# Tuning a nanobody against FAD synthase

The starting design is a 113-residue nanobody (VHH) modelled against FAD synthase. Nothing here has been made or assayed: structures and outcomes alike are computed.

Target: MKKVIAFGTFDHFHAGHESYLRQARELGEHLTVIIARDETVERLKGRRPDYSERERRKAVMRSGIAERVVLGQHGDKYAVLLKYKPDVIALGYDQFAFTIRLKKFLIDNGMDAKIVRLEPYKPEVHKTSIIRTQKLAGLEQAV

Starting binder: DVQLVESGGGLVQPGGSLRLSCAASESIAGYVYMAWYRQGPGEQRELVAVIFFDGGANYADSVKGRFTISRDNAKNMVYLLMSNLRPEDTAVYYCNRLRGEPWGQGTQVTVSS

Predicted starting complex, target first:
């Protein structure tokens, strides 16, 4: 089973977030999404998200795209990589700050995860409501 | 990796009931889907029931109306209440996250004809 991990804030969940998660999900069989904590976002960006970390987590869970959605750990943002040991780390094209020390962390911990950058959302492309399709579909369509 | 331990199986007469339990070694609250599967003798493992994080559930046609999946996130437990059991329900039952690995030992359900 190929395990994928993705990170994000996911404030005001929208079509761009859906595109990001769908792309990440296609890289493997199991997607774990790590939700940035309110405190972490405030420290890095100077302001808290409009929605709480619990609200943002619930919104991502409701999309039905990921298999697991958890809050990030306080402190070391890479600690979840030791816990979940992904095969693939999916990053948005704009997550440059997150990647600065990521490769070193992987090497230092003997991890062979592949880093994959995802494409930006293209609003002119028709989106599919994966939530309705996956959440309410029969067992054969749940995948 | 989450560890999953199934229990509650046994020998039961046709028309009987059983409640299967699945204990997870870590929090299941973050799992969007949890599921029960079964594998009959010489058969491939098949999906029986799936439950969404908010309680919404779907069932295979062969068990709809007879089986009820539930989850207790606080106790890290998933349940399958089976009623009106039939000989064709005889299988090893497994719980997992949807399309998850690895598999537990499962719990044997035998419905005597």
């Amino acid at each position: 089973m190929k395990k994928v991990i993705a990170f994000g804030t996911f404030d005001h969940f929208h079509a761009g977030h859906e595109s990001y998660l769908r792309q990440a999900r296609e890289l493997g069989e199991h997607l774990t999404v790590i939700i940035a904590r309110d405190e972490t976002v405030e420290r890095l960006k100077g302001r808290r998200p409009d929605y709480s970390e619990r609200e943002r987590r619930k919104a991502v869970m409701r999309s039905g795209i990921a298999e697991r959605v958890v809050l990030g750990q306080h402190g070391d943002k890479y600690a979840v990589l030791l816990k979940y040991k992904p095969d693939v780390i999916a990053l948005g094209y704009d997550q440059f700050a997150f990647t600065i020390r990521l490769k070193k962390f992987l090497i230092d911990n003997g991890m062979d995860a592949k880093i994959v950058r995802l494409e930006p959302y293209k609003p002119e492309v028709h989106k599919t409501s994966i939530i309705r399709t996956q959440k309410l579909a029969g067992l054969e369509q749940a995948v | 990796d989450v560890q999953l331990v199934e229990s509650g199986g046994g020998l039961v007469q046709p028309g009987g009931s059983l409640r299967l339990s699945c204990a997870a070694s870590e929090s299941i609250a973050g799992y969007v889907y949890m599921a029960w599967y079964r594998q009959g003798p010489g058969e491939q493992r098949e999906l029986v029931a799936v439950i969404f994080f908010d309680g919404g559930a779907n069932y295979a046609d062969s068990v709809k109306g007879r089986f009820t999946i539930s989850r207790d996130n606080a106790k890290n437990m998933v349940y399958l209440l089976m009623s009106n059991l039939r000989p064709e329900d005889t299988a090893v039952y497994y719980c997992n996250r949807l399309r998850g690995e690895p598999w537990g030992q499962g719990t044997q359900v035998t419905v005597s004809s």

Numbering is sequential along each chain. The binder's CDR1 loop lies along a target strand, with G30 and V32 hydrogen-bonding backbone to backbone with target V69 and E67, while binder E26 and Y31 engage target R68. In CDR2, F52 and F53 rest on a target helix. CDR3 reaches target M1 and H30.

Each trial is compared with the reference, the best design up to that point. Substitutions are always in the binder.

## Trial 1: F52→H, F53→E

Both phenylalanines lie against target R62, and F53 also covers target K58 and M61. Can polar side chains replace them?

Result: The variant is a much poorer predicted binder, with no reliable pose. Although this helix is basic, it probably offers rings a nonpolar surface of methionine and lysine and arginine stems.

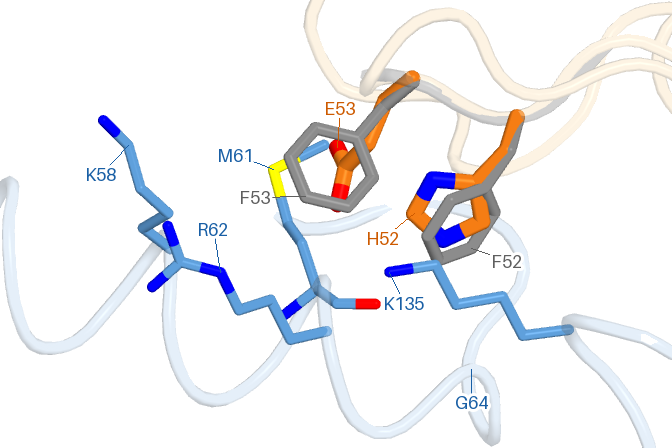
F52→H and F53→E overlaid on the earlier pose near target K58, M61 and R62, with old side chains gray, new ones orange and target residues blue. Dashes in these pictures mark polar contacts in a single prediction; some don't hold up in repeat predictions, and the text doesn't count them.

## Trial 2: G30→I, F53→E

G30 pairs with the backbone of target V69, and F53 sits on the helix. How do isoleucine and glutamate fare?

Result: This is a far poorer predicted binder, and its position is uncertain. Losing F53 is again a suspect, though isoleucine may also disturb the backbone pairing.

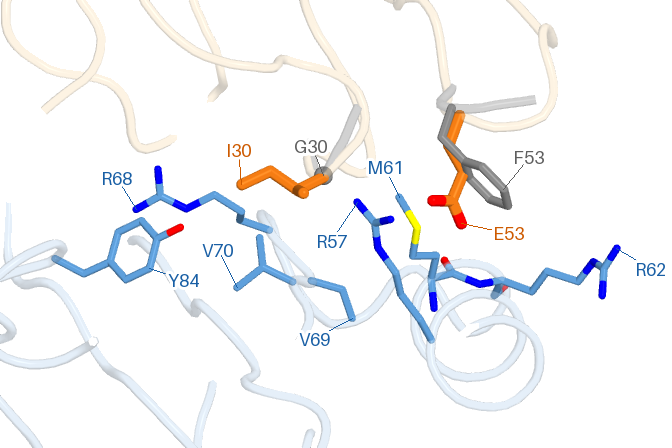
G30→I and F53→E laid onto the earlier pose by target M61, R62 and V69.

## Trial 3: F52→W, R99→L

F52 contacts target R62, while R99 only grazes target M1. What does more hydrophobic surface do?

Result: It gives a much poorer predicted binder with no dependable placement. Tryptophan may be too large, or the arginine may matter more than its contacts suggest.

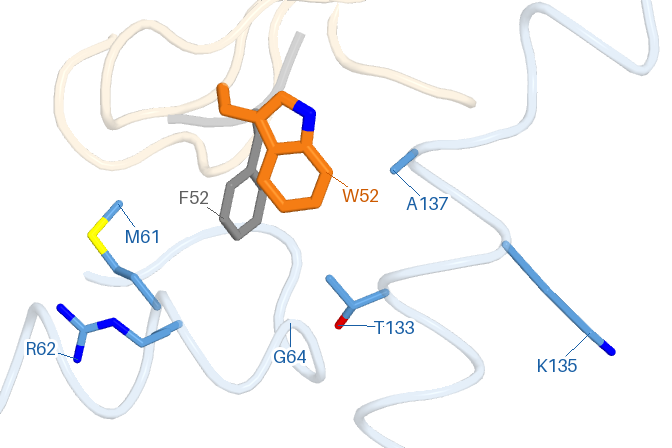
F52→W near target M61, R62 and G64.

## Trial 4: E26→H, F52→D

E26 forms a salt bridge with target R68, and F52 leans on target R62. What if the acid moves from CDR1 to CDR2?

Result: The design is a poorer predicted binder, and its pose is unresolved. It probably sacrifices an ion pair and ring packing without adequate return.

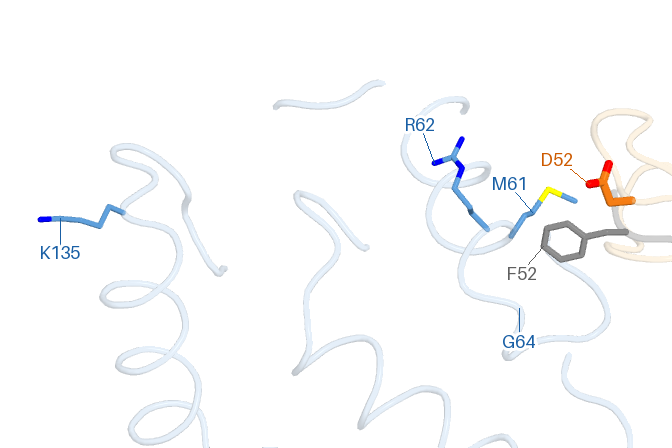
F52→D beside target M61 and R62.

## Trial 5: Y31→S, D54→Y, L98→N, R99→S

Y31 stacks against and hydrogen-bonds to target R68. D54 has no lasting contact, while L98 and R99 brush target E67 and M1. What follows from changing them together?

Result: A far poorer predicted binder emerges, without a settled pose. Removing the ring from target R68 is a plausible cause, but any of the substitutions could contribute.

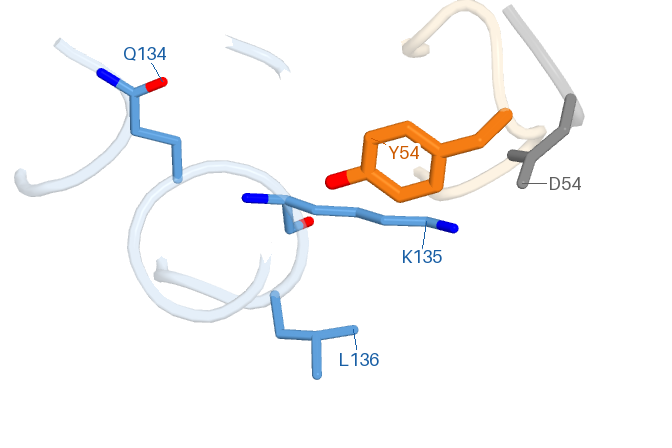
D54→Y overlaid on the earlier pose near target Q134, K135 and L136.

## Trial 6: G30→D, N58→V

G30 touches target V69 through backbone alone, and N58 skims target L136. What happens with aspartate and valine?

Result: This is a much better predicted binder and becomes the reference. D30 keeps the backbone bond, forms a salt bridge with target R57 and nestles against target R68 and V70. Binder V58 rests on target L136, and binder A29 gains a backbone hydrogen bond to target R57. A short acid between arginines probably explains much of the gain, though valine may share it.

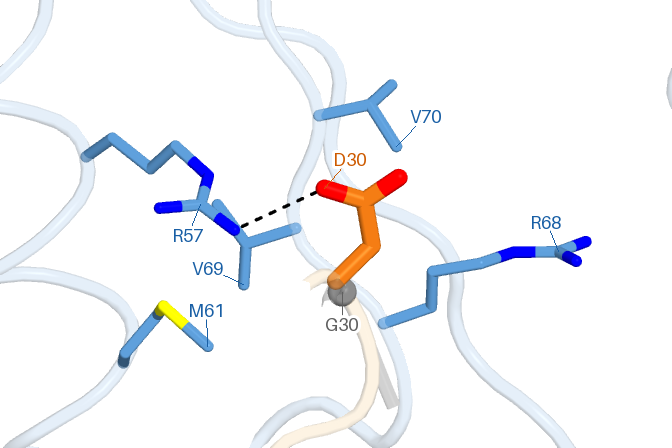
G30→D among target R57, R68, V69 and V70.

## Trial 7: Y33→D, L98→Y

Y33 lies on target G64 and hydrogen-bonds to its backbone, while L98 contacts target L139. How do an acid and a ring suit these sites?

Result: They make a far poorer predicted binder that cannot be placed reliably. Aspartate may be too short to reach the backbone, and nearby target E67 may repel it.

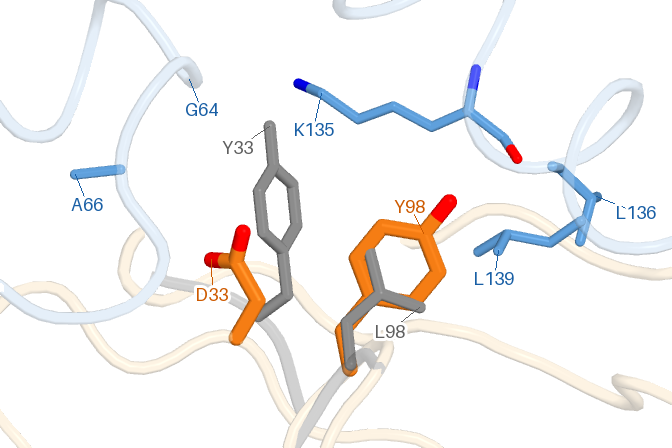
Y33→D and L98→Y laid onto the earlier pose near target G64 and L139.

## Trial 8: F53→D, R99→H

F53 covers target K58, M61 and R62. R99 now pairs with target E67, close to the like charge of target R25. Will aspartate and histidine serve?

Result: The variant is a much poorer predicted binder, with no trustworthy pose. It likely forfeits both the helix packing and the ion pair.

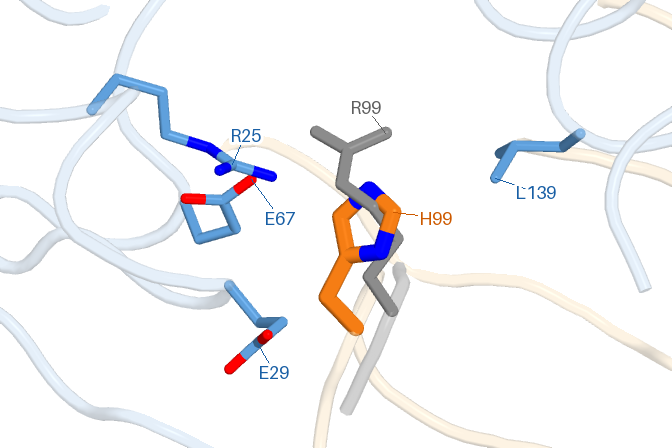
R99→H overlaid on the earlier pose near target R25, E29 and E67.

## Trial 9: D30→E, Y31→N, F52→S, L98→Q

D30 bridges to target R57, Y31 engages target R68, F52 touches target R62 and R132, and L98 meets target L139. What do a longer acid and neutral polar groups bring?

Result: Together they yield a far poorer predicted binder of uncertain position. So much nonpolar surface disappears that glutamate cannot be judged separately.

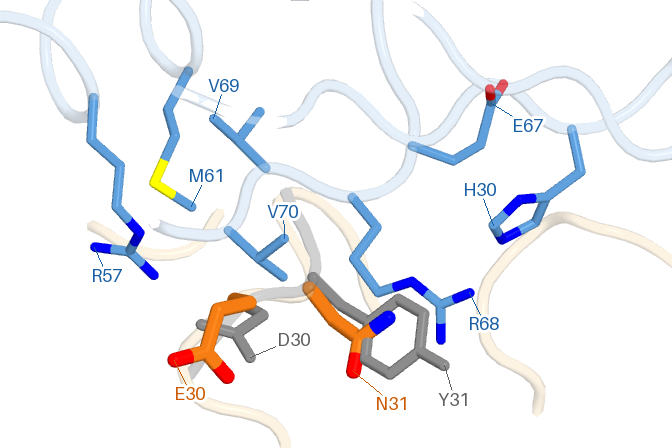
D30→E and Y31→N laid onto the earlier pose by target R57, R68 and V70.

## Trial 10: Y31→F, V58→K

Y31 offers target R68 a ring and a hydrogen bond, and V58 rests on target L136. What changes with phenylalanine and lysine?

Result: The new design is a better predicted binder and takes over as reference. F31 stays against target R68 without the hydrogen bond, suggesting that the ring is what counts. Binder K58 contacts target E140, and binder V32 adds packing with target A66. Either substitution could be responsible.

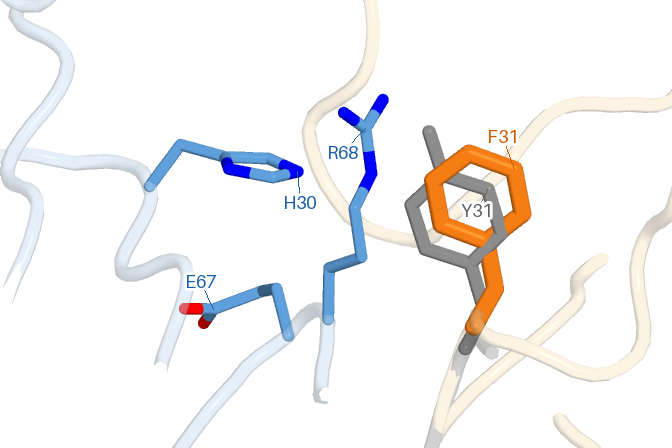
Y31→F beside target H30, E67 and R68.

## Trial 11: Y33→R, R97→T, L98→G, E101→R

Y33 contacts target G64 and L139. R97 hydrogen-bonds to target H30 but sits near the like-charged target R68. L98 grazes target E67, L139 and V143, and E101 grazes target M1. How does rearranging these charges play out?

Result: It produces a better predicted binder, the next reference. R33 forms a salt bridge with target E67, hydrogen-bonds to the backbones of target G64 and A142, and lies against target V143. R101 pairs with target E29 and rests on target M1, while T97 and G98 make little contact.

Elsewhere, binder D1 and E26 pair with target K3 and R68, and binder R99 bonds to the backbone of target I65. Moving positive charge away from an arginine and toward acids is the likely shared benefit.

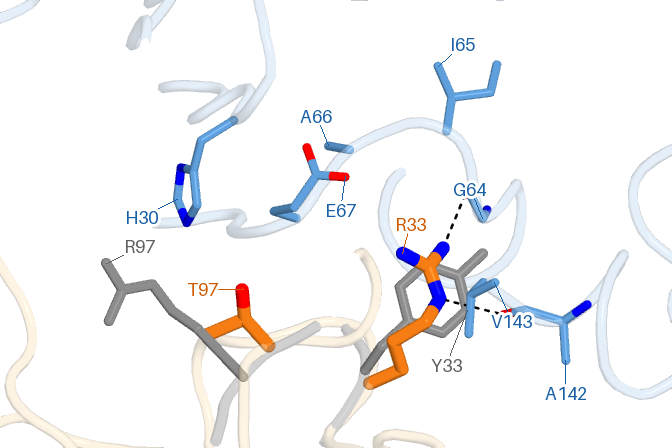
Y33→R and R97→T with target H30, G64, E67 and A142.

## Trial 12: F31→N, F53→Y

F31 lies on target R68, and F53 spans target K58, M61 and R62. Can an amide and an added hydroxyl be accommodated?

Result: This is a poorer predicted binder. N31 makes only glancing contacts, Y53 loses target K58, and binder E26 loses its salt bridge. Binder R33 gains a bond to the backbone of target A66, apparently too little to offset the reduced packing.

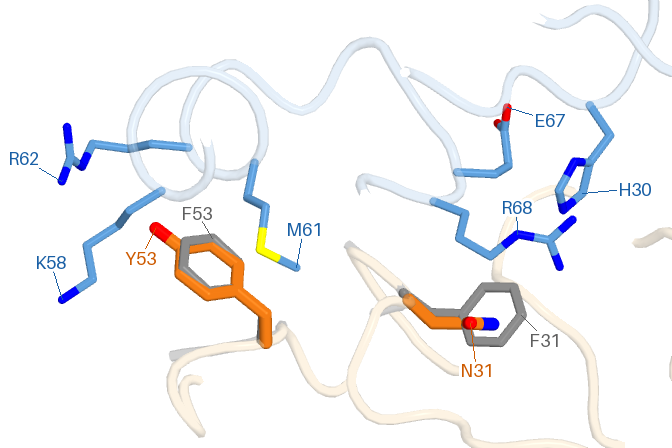
F53→Y and F31→N near target K58, M61, R62 and R68.

## Trial 13: E26→Y, D30→Y, R33→H, R101→K

These residues form salt bridges with target R68, R57, E67 and E29, respectively. Can rings and a lysine stand in?

Result: The outcome is a much poorer predicted binder, lacking a credible pose. Only lysine keeps its predecessor's full charge, so lost ion pairs are the likely cause.

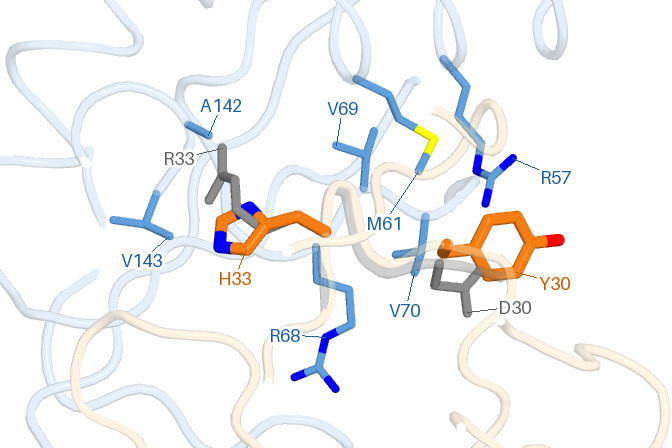
D30→Y and R33→H overlaid on the earlier pose near target R57, R68 and A142.

## Trial 14: Y59→L, R99→Y

Y59 skims target L139. R99 pairs with target E67, bonds to the backbones of target G64 and I65, and touches target R25 and V143. What do leucine and tyrosine offer?

Result: They give a poorer predicted binder. L59 has no stable contact, and Y99 merely brushes target E29. The arginine's network probably outweighs any repulsion from target R25.

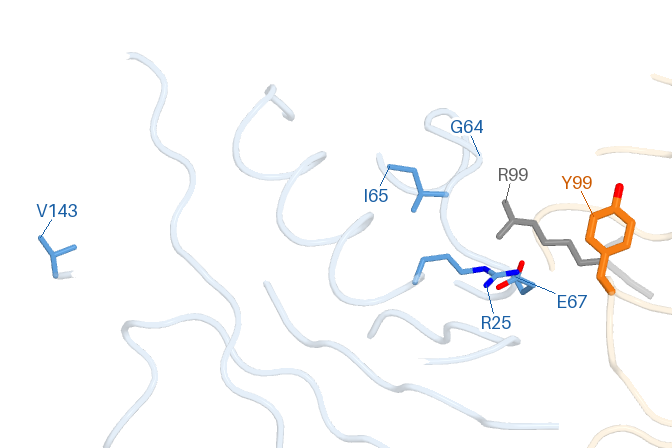
R99→Y near target R25, G64, I65 and E67.

## Trial 15: Y59→M, G98→R

Y59 and G98 lightly touch target L139 and V143, respectively. What do long, flexible side chains do here?

Result: The variant is a poorer predicted binder. R98 pairs with target E67 and bonds to the backbone of target E29, but approaches target R25. Binder R99 leaves target R25, binder D1 loses its salt bridge, and M59 finds no steady partner. Another arginine may overcrowd the site, though losing Y59 could also matter.

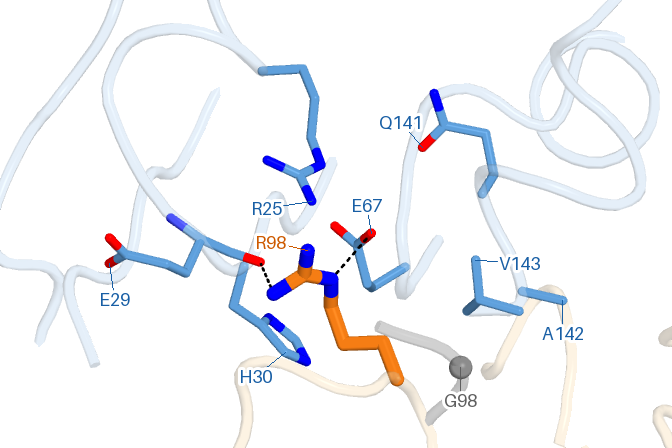
G98→R among target R25, E29 and E67.

## Trial 16: V32→P, R33→Y, G56→S, G98→L

V32 contacts target M61 and A66 and pairs with the backbone of target E67, whose side chain R33 engages. G56 has no steady partner, and G98 grazes target V143. How does this combination fare?

Result: It is a far poorer predicted binder, and the pose moves. P32 retains only target M61 and Y33 only target G64. L98 reaches target L139, while S56 stays unengaged. Proline has no backbone NH to donate and tyrosine no charge, which probably loosens the hold on target E67.

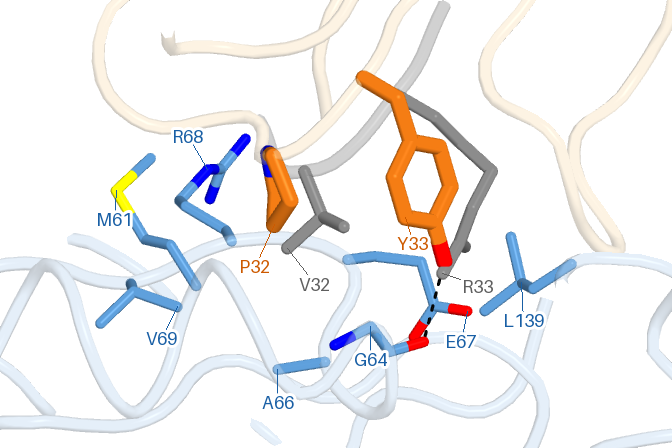
V32→P and R33→Y by target M61, G64 and E67.

## Trial 17: V32→F, T97→R

V32 sits against target M61, A66 and E67, while T97 skims target H30. What is the effect of enlarging both?

Result: The larger pair makes a much poorer predicted binder. F32 keeps the backbone bond but trades target A66 for G64, and R97 contacts target M1. Binder R33 loses its bonds to target G64 and E67, possibly displaced by the ring.

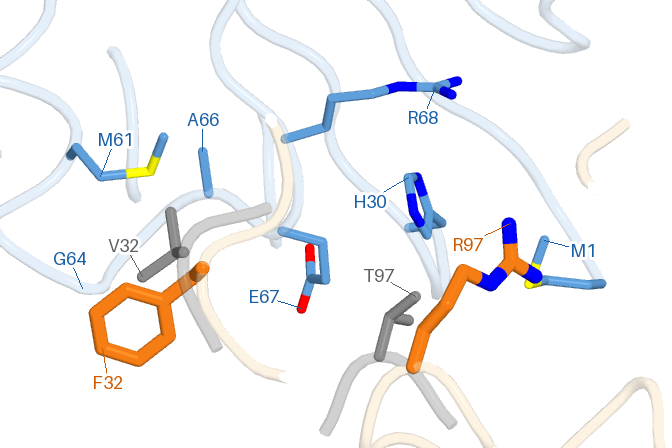
V32→F and T97→R near target M1, M61, G64 and E67.

## Trial 18: R33→K, Y59→A

R33 links target G64, E67, A142 and V143, and Y59 brushes target L139. Are lysine and alanine enough?

Result: This is a poorer predicted binder. Neither new residue holds a contact, and binder R99 loses its bonds to target I65 and E67. Lysine probably cannot reproduce arginine's spread of hydrogen bonds. Every replacement of Y59 also accompanies a decline, which its faint contact does not explain.

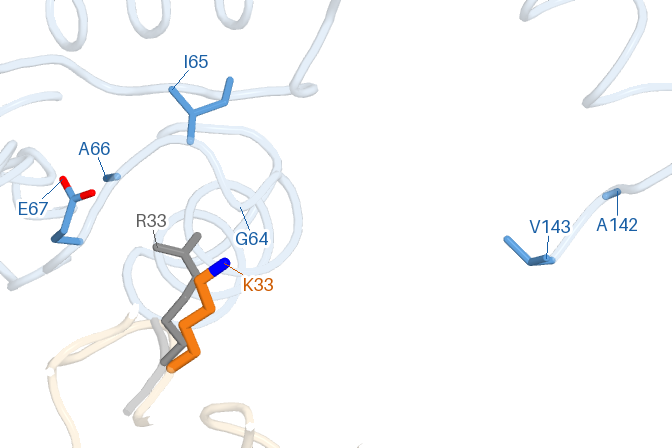
R33→K near target G64, E67 and A142.

## What the target wants from a binder

The best design comes from trial 11 and carries G30→D, Y31→F, Y33→R, N58→K, R97→T, L98→G and E101→R. It is a far better predicted binder than the start, with a confidently modelled interface.

Final binder: DVQLVESGGGLVQPGGSLRLSCAASESIADFVRMAWYRQGPGEQRELVAVIFFDGGAKYADSVKGRFTISRDNAKNMVYLLMSNLRPEDTAVYYCNTGRGRPWGQGTQVTVSS

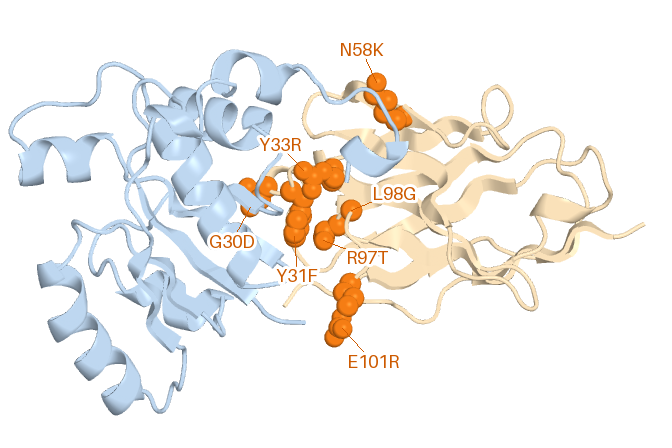
The final complex, with the target pale blue, the binder pale orange and side chains changed from the start as orange spheres.

Substitutions always came in groups, so individual preferences are inferred. The predictions favor a CDR1 that pairs backbones with target E67 and V69. It uses acids at binder positions 26 and 30 for target R68 and R57, a ring at 31 against target R68, and a compact valine at 32.

They also favor arginines at binder positions 33 and 99, which share target E67 and bond to the neighboring backbone, and at 101, facing target E29. Phenylalanine at 53 covers the target helix around M61. Phenylalanine at 52, which ends up against target A142, and tyrosine at 59 appear worth keeping, as do small residues at 97 and 98.

The predictions argue against acids in place of the CDR2 phenylalanines, proline or a bulky ring at 32, lysine at 33, and further arginines at 97 or 98.